# Binding a strand and a helix: a nanobody against citrate lyase acyl carrier protein

A binder at this site on the citrate lyase acyl carrier protein of Spirochaetota faces three chemical tasks. It meets a strand with backbone groups available for hydrogen bonding, hydrophobic side chains between that strand and a helix, and both acidic and basic groups on the helix itself.

The target sequence: MEFIKSEAGSLESSDCLVSVEPSENFILEIVSTVDKQFHELIINDIKSTIEKFKNQHGISELPLKVKIEDRGALSFALKARVMTALSRSIKR

The starting nanobody: DVQLQASGGGSVQAGGSLRLSCVASQNVFDFKDMGWYRQVPGSQRERVALIVKDVKVYAGSVEGRFTISRDNAKNSIYLQMNNLKPEDSAVYYCRARLSGDYWGQGTQVTVSS

The two are predicted to dock like this:
């Protein structure tokens, strides 16, 4: 399966921008310019979303870097933006 | 109890690099998260970088310049600071979170223009 660069979301207040690009190894990185604690539960929710994507497409190893630029997004928005960006990264 | 020992601070000119180290008295996998905060006099401590499990979280002001890492064999985390700016001058504190917060003593970083 081949992947391309993709994005979902925005850098507007209360949103996040999720960027996905091909990478040798899987990387998840977060950059936040809002004083918001990323705690274990939010991280687990994001990782669970990524695992759901992998299972839906039969992928065992995900050769992608996922970068989240947060502006105060709620958990459901974070998960939605991650899933959308991953779905958009699949080369047709 | 849990003890954290921070080191590696110092004085450098703008554009320079420093590497901070934080050694924990117990296995670093025991913590919910670990990371670095910094403080200038008269301000609140601000988050610089965290490791939450295997996920790295950065403040926007340090993206692309600072890298947090963890060495489980040495019970340590590190902060590689590149392209330092005068605005990065502060006391840097190591923090680990378990049921509560544990803080190391600070290490001073001074960046001169």
């Amino acid at each position: 399966m081949e992947f391309i660069k993709s994005e979902a979301g925005s850098l507007e207040s209360s949103d996040c921008l999720v960027s996905v690009e091909p990478s040798e190894n899987f990387i998840l990185e977060i950059v936040s310019t809002v004083d918001k604690q990323f705690h274990e539960l939010i991280i687990n929710d994001i990782k669970s979303t990524i695992e759901k994507f992998k299972n839906q497409h039969g992928i065992s190893e995900l050769p992608l870097k996922v970068k989240i630029e947060d502006r105060g997004a709620l958990s459901f928005a974070l998960k939605a933006r991650v899933m959308t960006a991953l779905s958009r990264s699949i080369k047709r | 109890d849990v003890q954290l020992q921070a080191s590696g601070g110092g004085s450098v000119q703008a554009g320079g690099s420093l590497r901070l180290s934080c050694v924990a008295s117990q296995n670093v996998f025991d913590f919910k998260d670990m990371g670095w905060y910094r403080q200038v006099p008269g301000s609140q401590r601000e988050r610089v970088a965290l490791i939450v499990k295997d996920v790295k979280v950065y403040a926007g002001s340090v993206e692309g310049r600072f890298t947090i890492s963890r060495d489980n064999a040495k019970n340590s985390i590190y902060l590689q600071m590149n392209n330092l700016k005068p605005e990065d001058s502060a006391v840097y504190y190591c923090r680990a979170r378990l049921s509560g917060d544990y803080w190391g003593q600070g290490t001073q970083v001074t960046v001169s223009s």

All structures and binding outcomes here are computed predictions, not experimental measurements. Numbering runs sequentially along each chain, without an antibody numbering scheme. Target residues are always labelled as such, and all others belong to the binder.

At the start, CDR2 pairs backbone to backbone with target I30 and S32, covers target L28, I30, F38 and I43, and forms salt bridges to target E40 and K47. Each variant is built on the incumbent, the best design so far, and its replacements carry forward only if it wins.

## V57F and Y58L

After V57F and Y58L, the binder is predicted to hold the target far more loosely than the incumbent does. In CDR2, V57 rests against target I30 and F38, while Y58 lies on target E29 and pairs with the strand. The variant cannot be placed reliably, perhaps because phenylalanine crowds the site or leucine poorly replaces the ring.

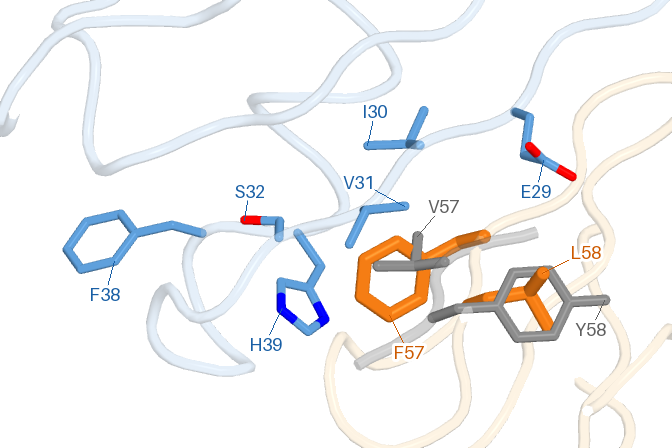
V57F and Y58L near target E29, I30, S32 and F38, with old side chains gray, new ones orange and target residues blue. Throughout, dashed lines are the polar contacts of just the one model drawn; only those that persist from model to model count as bonds in the text.

## D54E and K56H

D54E and K56H against the incumbent give a tie in predicted binding. E54 preserves the salt bridge to target K47, and H56 preserves the backbone hydrogen bond to target I30. Both interactions apparently tolerate these side chains, but the incumbent stays.

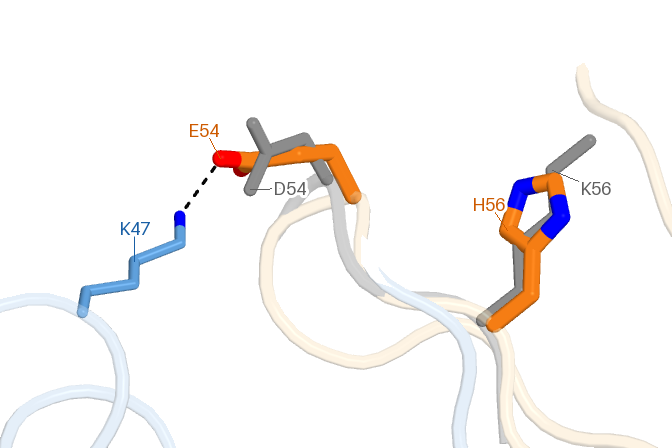
D54E and K56H with target K47.

## K32M and V55T

According to the prediction, the K32M and V55T variant binds far worse than the incumbent. K32, in CDR1, has no lasting contact, whereas V55 nestles among target L28, I30 and I43. No dependable complex emerges. Threonine resembles valine in shape, but burying its hydroxyl here is plausibly costly.

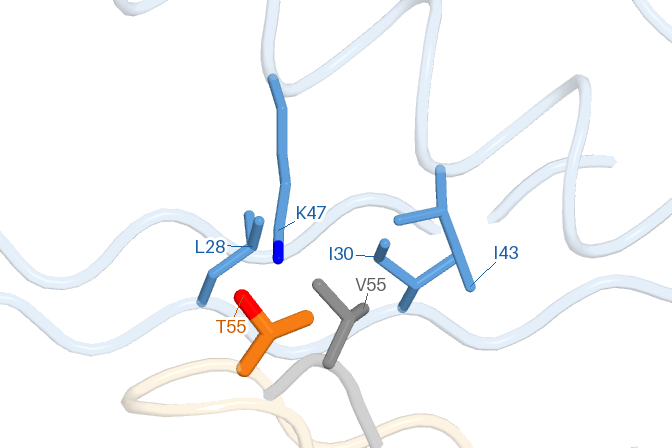
V55T with target L28, I30, I43 and K47.

## K53R and V57I

The K53R and V57I variant loses predicted affinity. K53 bridges to target E40, but R53 instead sits near target K47, trading attraction for likely repulsion. I57 keeps target I30 but exchanges target F38 for I43. Either shift could contribute.

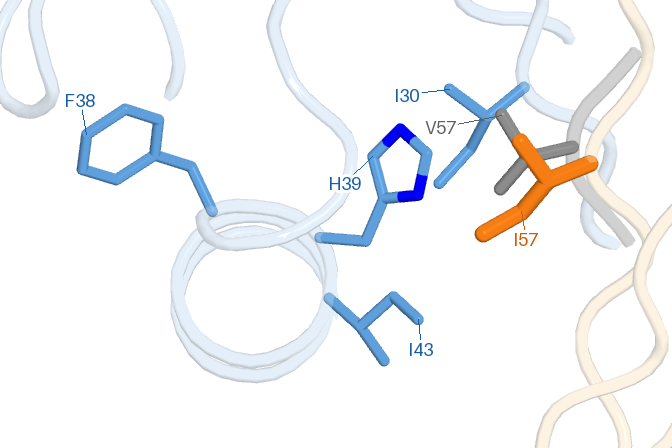
V57I with target I30, F38, H39 and I43.

## K32R and Y58A

With K32R and Y58A, the modelled interaction loses much of its strength, and its geometry becomes uncertain. K32 has no steady contact to lose, so suspicion falls on removing the ring that covers target E29. Alanine can still form backbone hydrogen bonds, but may support the pairing less well.

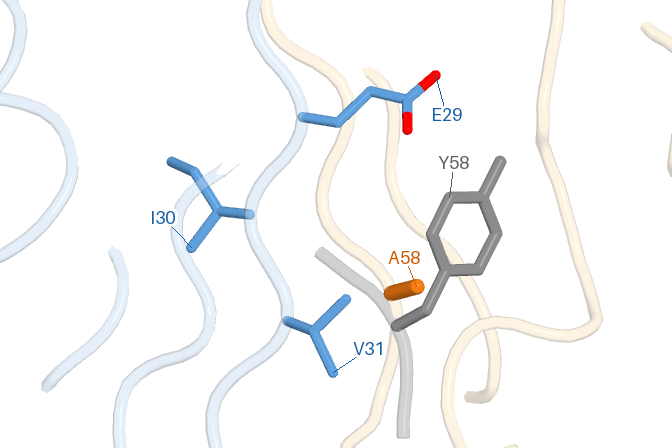
Y58A with target E29, I30 and V31.

## V52L and D54P

After V52L and D54P, the binder is expected to hold on more loosely than the incumbent. L52 only grazes target I43, which V52 contacts firmly. P54 gives up the salt bridge to target K47 and meets target F26, while V55 loses target I30. Proline's constrained backbone may distort the loop.

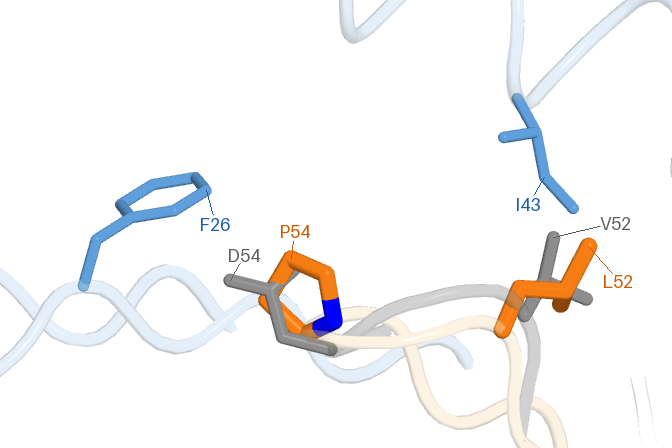
V52L and D54P with target F26 and I43, the old binder laid onto the new pose.

## V52A and D54Y

V52A and D54Y draw level with the incumbent in predicted binding. A52 loses target I43, V55 loses target I30, and the salt bridge at 54 disappears. However, Y54 lies against target F26 and K47 and adds a backbone hydrogen bond to target L28, which may offset those losses.

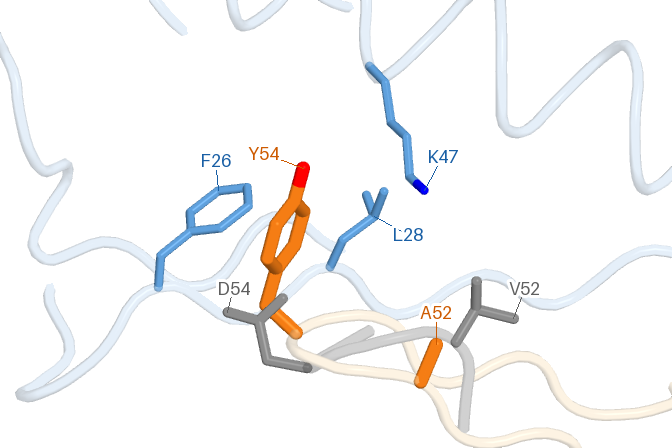
V52A and D54Y with target F26, L28 and K47, the old binder laid onto the new pose.

## K32R and K53I

The prediction has the K32R and K53I variant binding far worse than the incumbent, with no trustworthy arrangement. Isoleucine cannot reproduce the salt bridge from K53 to target E40. K32R has now appeared in two large losses, so its own effect remains an open question.

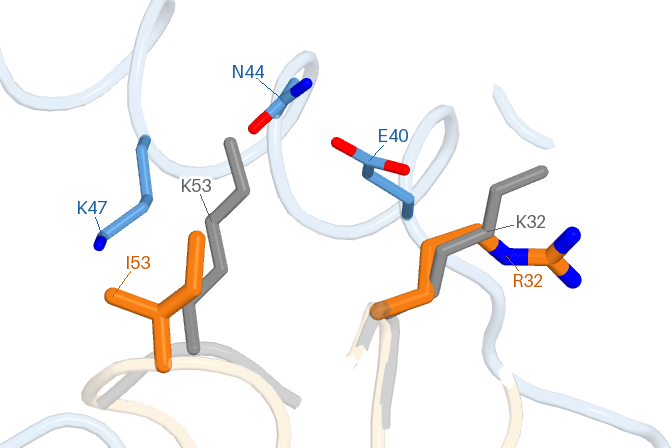
K32R and K53I with target E40, N44 and K47, the variant laid onto the earlier design's pose.

## V52I and K53W

The V52I and K53W variant gains predicted affinity and becomes the incumbent. I52 keeps the contact with target I43. W53 gives up the salt bridge but lies against both target E40 and I43. The broad indole and the larger branched neighbour probably bury more helix surface, although their shares cannot be separated.

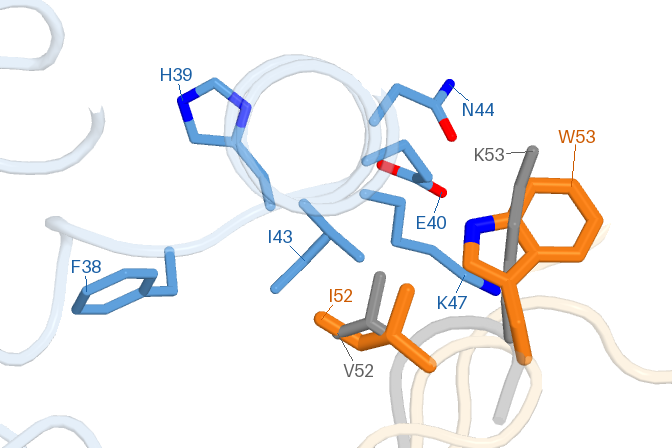
V52I and K53W with target F38, H39, E40, I43, N44 and K47.

## V55I and R97K

With V55I and R97K, the computed interaction is far weaker than the incumbent's, and the binder has no well-defined position. R97, in CDR3, only brushes target E40. V55 sits among three hydrophobic target residues, where even one more carbon may not fit.

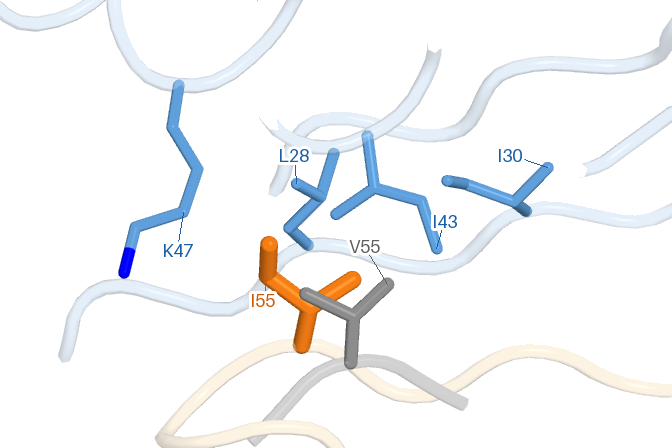
V55I with target L28, I30, I43 and K47.

## V55F and V57Y

After V55F and V57Y, the modelled hold on the target is far looser than the incumbent's. Both valines contact target I30, and no credible complex results when rings replace them. Hydrophobicity alone seems insufficient where space is limited.

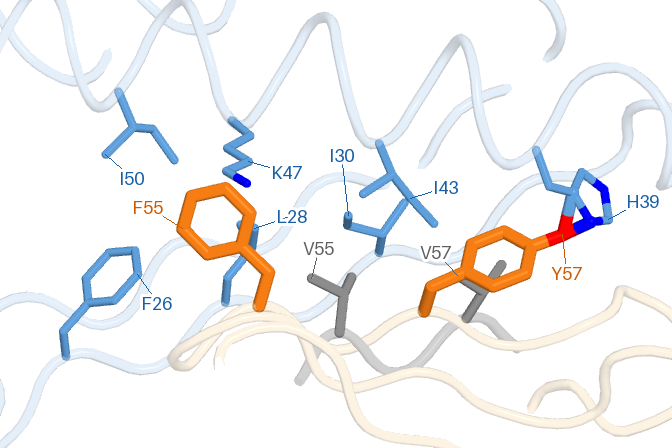
V55F and V57Y amid target residues including L28, I30, H39 and I43.

## I52W and K56D

Comparing I52W and K56D with the incumbent, the predicted advantage goes heavily to the incumbent. The variant's placement is unresolved. Tryptophan may be too large for the spot beside target I43, and aspartate, a poor strand former, may weaken the backbone pairing with target I30.

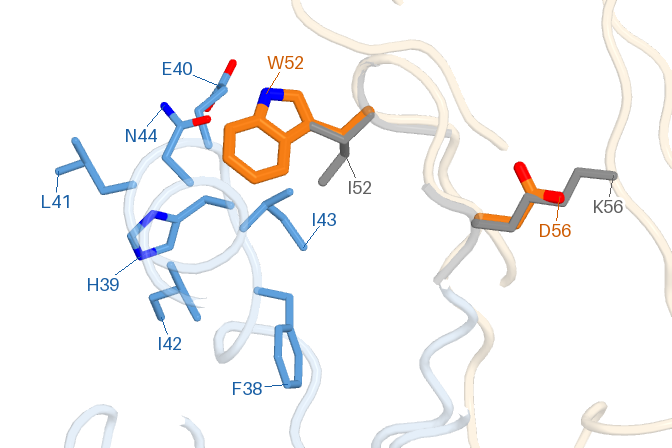
I52W and K56D with target F38 through N44, the variant laid onto the earlier design's pose.

## V55T and K56T

According to the prediction, the V55T and K56T variant binds far worse than the incumbent, and no reliable structure emerges. Threonine generally suits strands and could keep the backbone bond from 56 to target I30. The likelier cause is again a hydroxyl at 55 among hydrophobic neighbours.

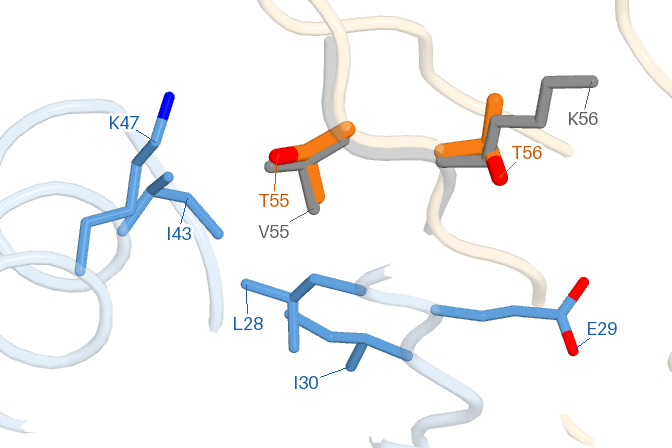
V55T and K56T with target L28, E29, I30, I43 and K47, the variant laid onto the earlier design's pose.

## L50I and I52M

The L50I and I52M variant loses computed affinity. Neither residue at 50, in CDR2, makes steady contact, and M52 still meets target I43. The contacts do not explain the loss, though flexible methionine may cost more to immobilize.

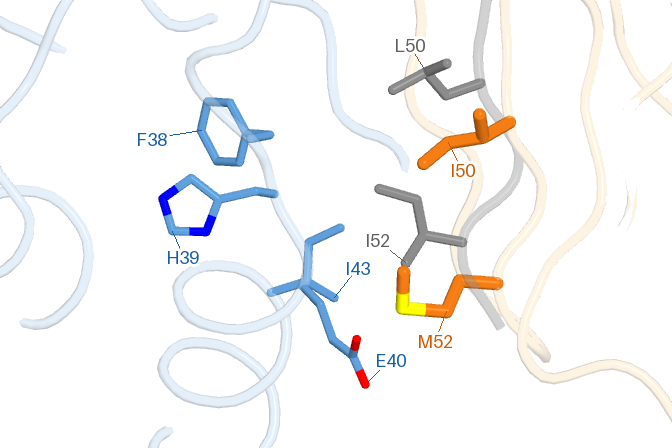
L50I and I52M with target F38, H39, E40 and I43.

## Y58H and R97Y

With Y58H and R97Y, the predicted interaction loses a great deal of strength, and the docking is uncertain. R97 has only a glancing contact with target E40. Histidine's smaller, more polar ring may be a poor substitute for tyrosine over target E29.

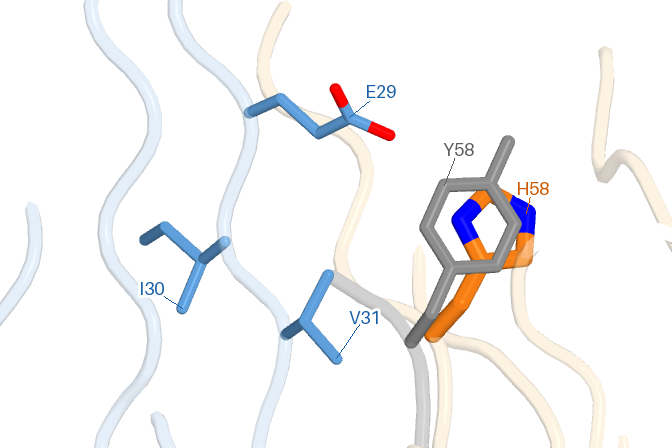
Y58H with target E29, I30 and V31.

## L50Q and A59G

After L50Q and A59G, the binder is predicted to hold on more tightly, and both replacements carry forward. Q50 makes light contact with target F38, where leucine had nothing steady. G59, like alanine, skims target V31 and S32. Elsewhere, K32 gains a salt bridge to target E40, so the benefit may come from a small repositioning.

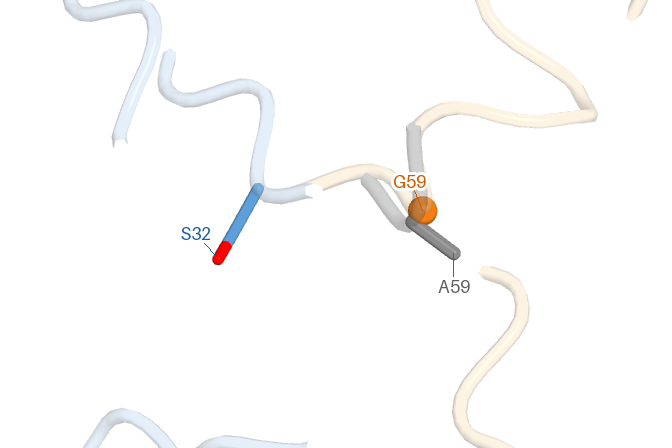
A59G with target S32.

## V28I and K32P

V28I and K32P against the incumbent give the predicted advantage to the variant, which takes over. Position 28, in CDR1, stays clear of the target. P32 replaces the new salt bridge by resting against target E40, which I52 now also reaches. Framework R47 gains a backbone hydrogen bond to target D35, while G60 loses its bond to target S32. Proline may steady CDR1 in a useful shape.

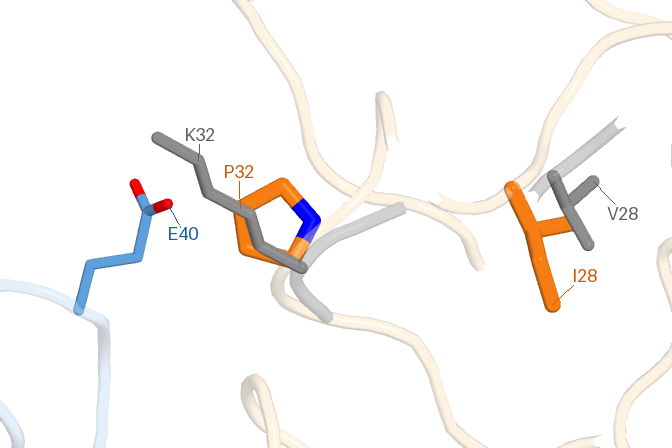
V28I and K32P with target E40.

## W53F and G59E

The prediction has the W53F and G59E variant binding far worse than the incumbent. W53 spans target E40, I43 and N44, but F53 merely grazes target K47. E59 only brushes target S32. Although G60 regains its backbone bond, P32 loses target E40 and R47 loses its bonds to the backbone of target S32 and V34. A smaller ring or an added side chain at 59 may shift the whole interface.

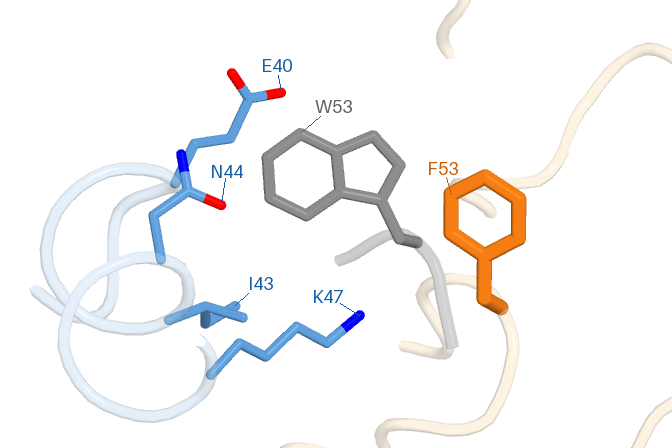
W53F with target E40, I43, N44 and K47.

## D33S and Y58K

The D33S and Y58K variant loses much of its predicted affinity and has no dependable placement. D33, in CDR1, is only marginally in touch with target H39. Lysine at 58 might seem suited to target E29, but the result suggests that charge does not substitute for the tyrosine ring.

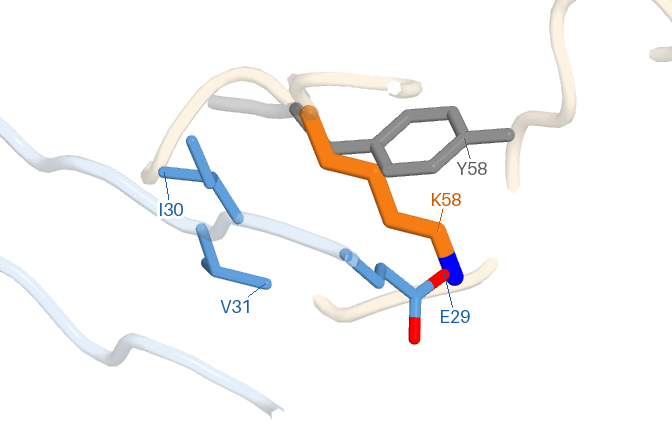
Y58K with target E29, I30 and V31, the variant laid onto the earlier design's pose.

## What this target wants from a binder

The best design carries V28I, K32P, L50Q, V52I, K53W and A59G. It is predicted to bind far better than the start, with a confidently modelled interface.

Its sequence: DVQLQASGGGSVQAGGSLRLSCVASQNIFDFPDMGWYRQVPGSQRERVAQIIWDVKVYGGSVEGRFTISRDNAKNSIYLQMNNLKPEDSAVYYCRARLSGDYWGQGTQVTVSS

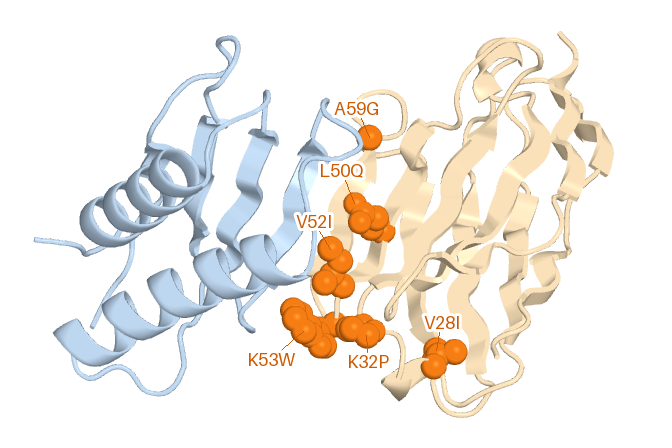
The final complex, with the target pale blue, the binder pale orange and side chains that differ from the start as orange spheres.

Along the strand, the predictions favor backbone pairing from 56 and 58 to target I30 and S32, with tyrosine at 58 over target E29. They favor compact valines at 55 and 57, which together cover target L28, I30, F38 and I43.

Toward the helix, they favor broad nonpolar contact: I52 against target F38, H39, E40 and I43, W53 across target E40, I43 and N44, and P32 against target E40. Salt bridges to target E40 appear dispensable. Position 54 accepts either acid opposite target K47, and tyrosine ties when paired with A52.

Polar contacts complete the rim. Q50 bonds to the backbone of target F38, while R47 bonds to that of target S32 and V34 and forms a salt bridge with target D35. Framework E63 lies on target V31 and bridges to target K67, despite the nearby target E69.

The predictions argue against polar or larger residues at 55, rings at 57, tryptophan at 52, and replacing W53 or Y58. Because every variant changes two positions at once, these preferences remain inferences.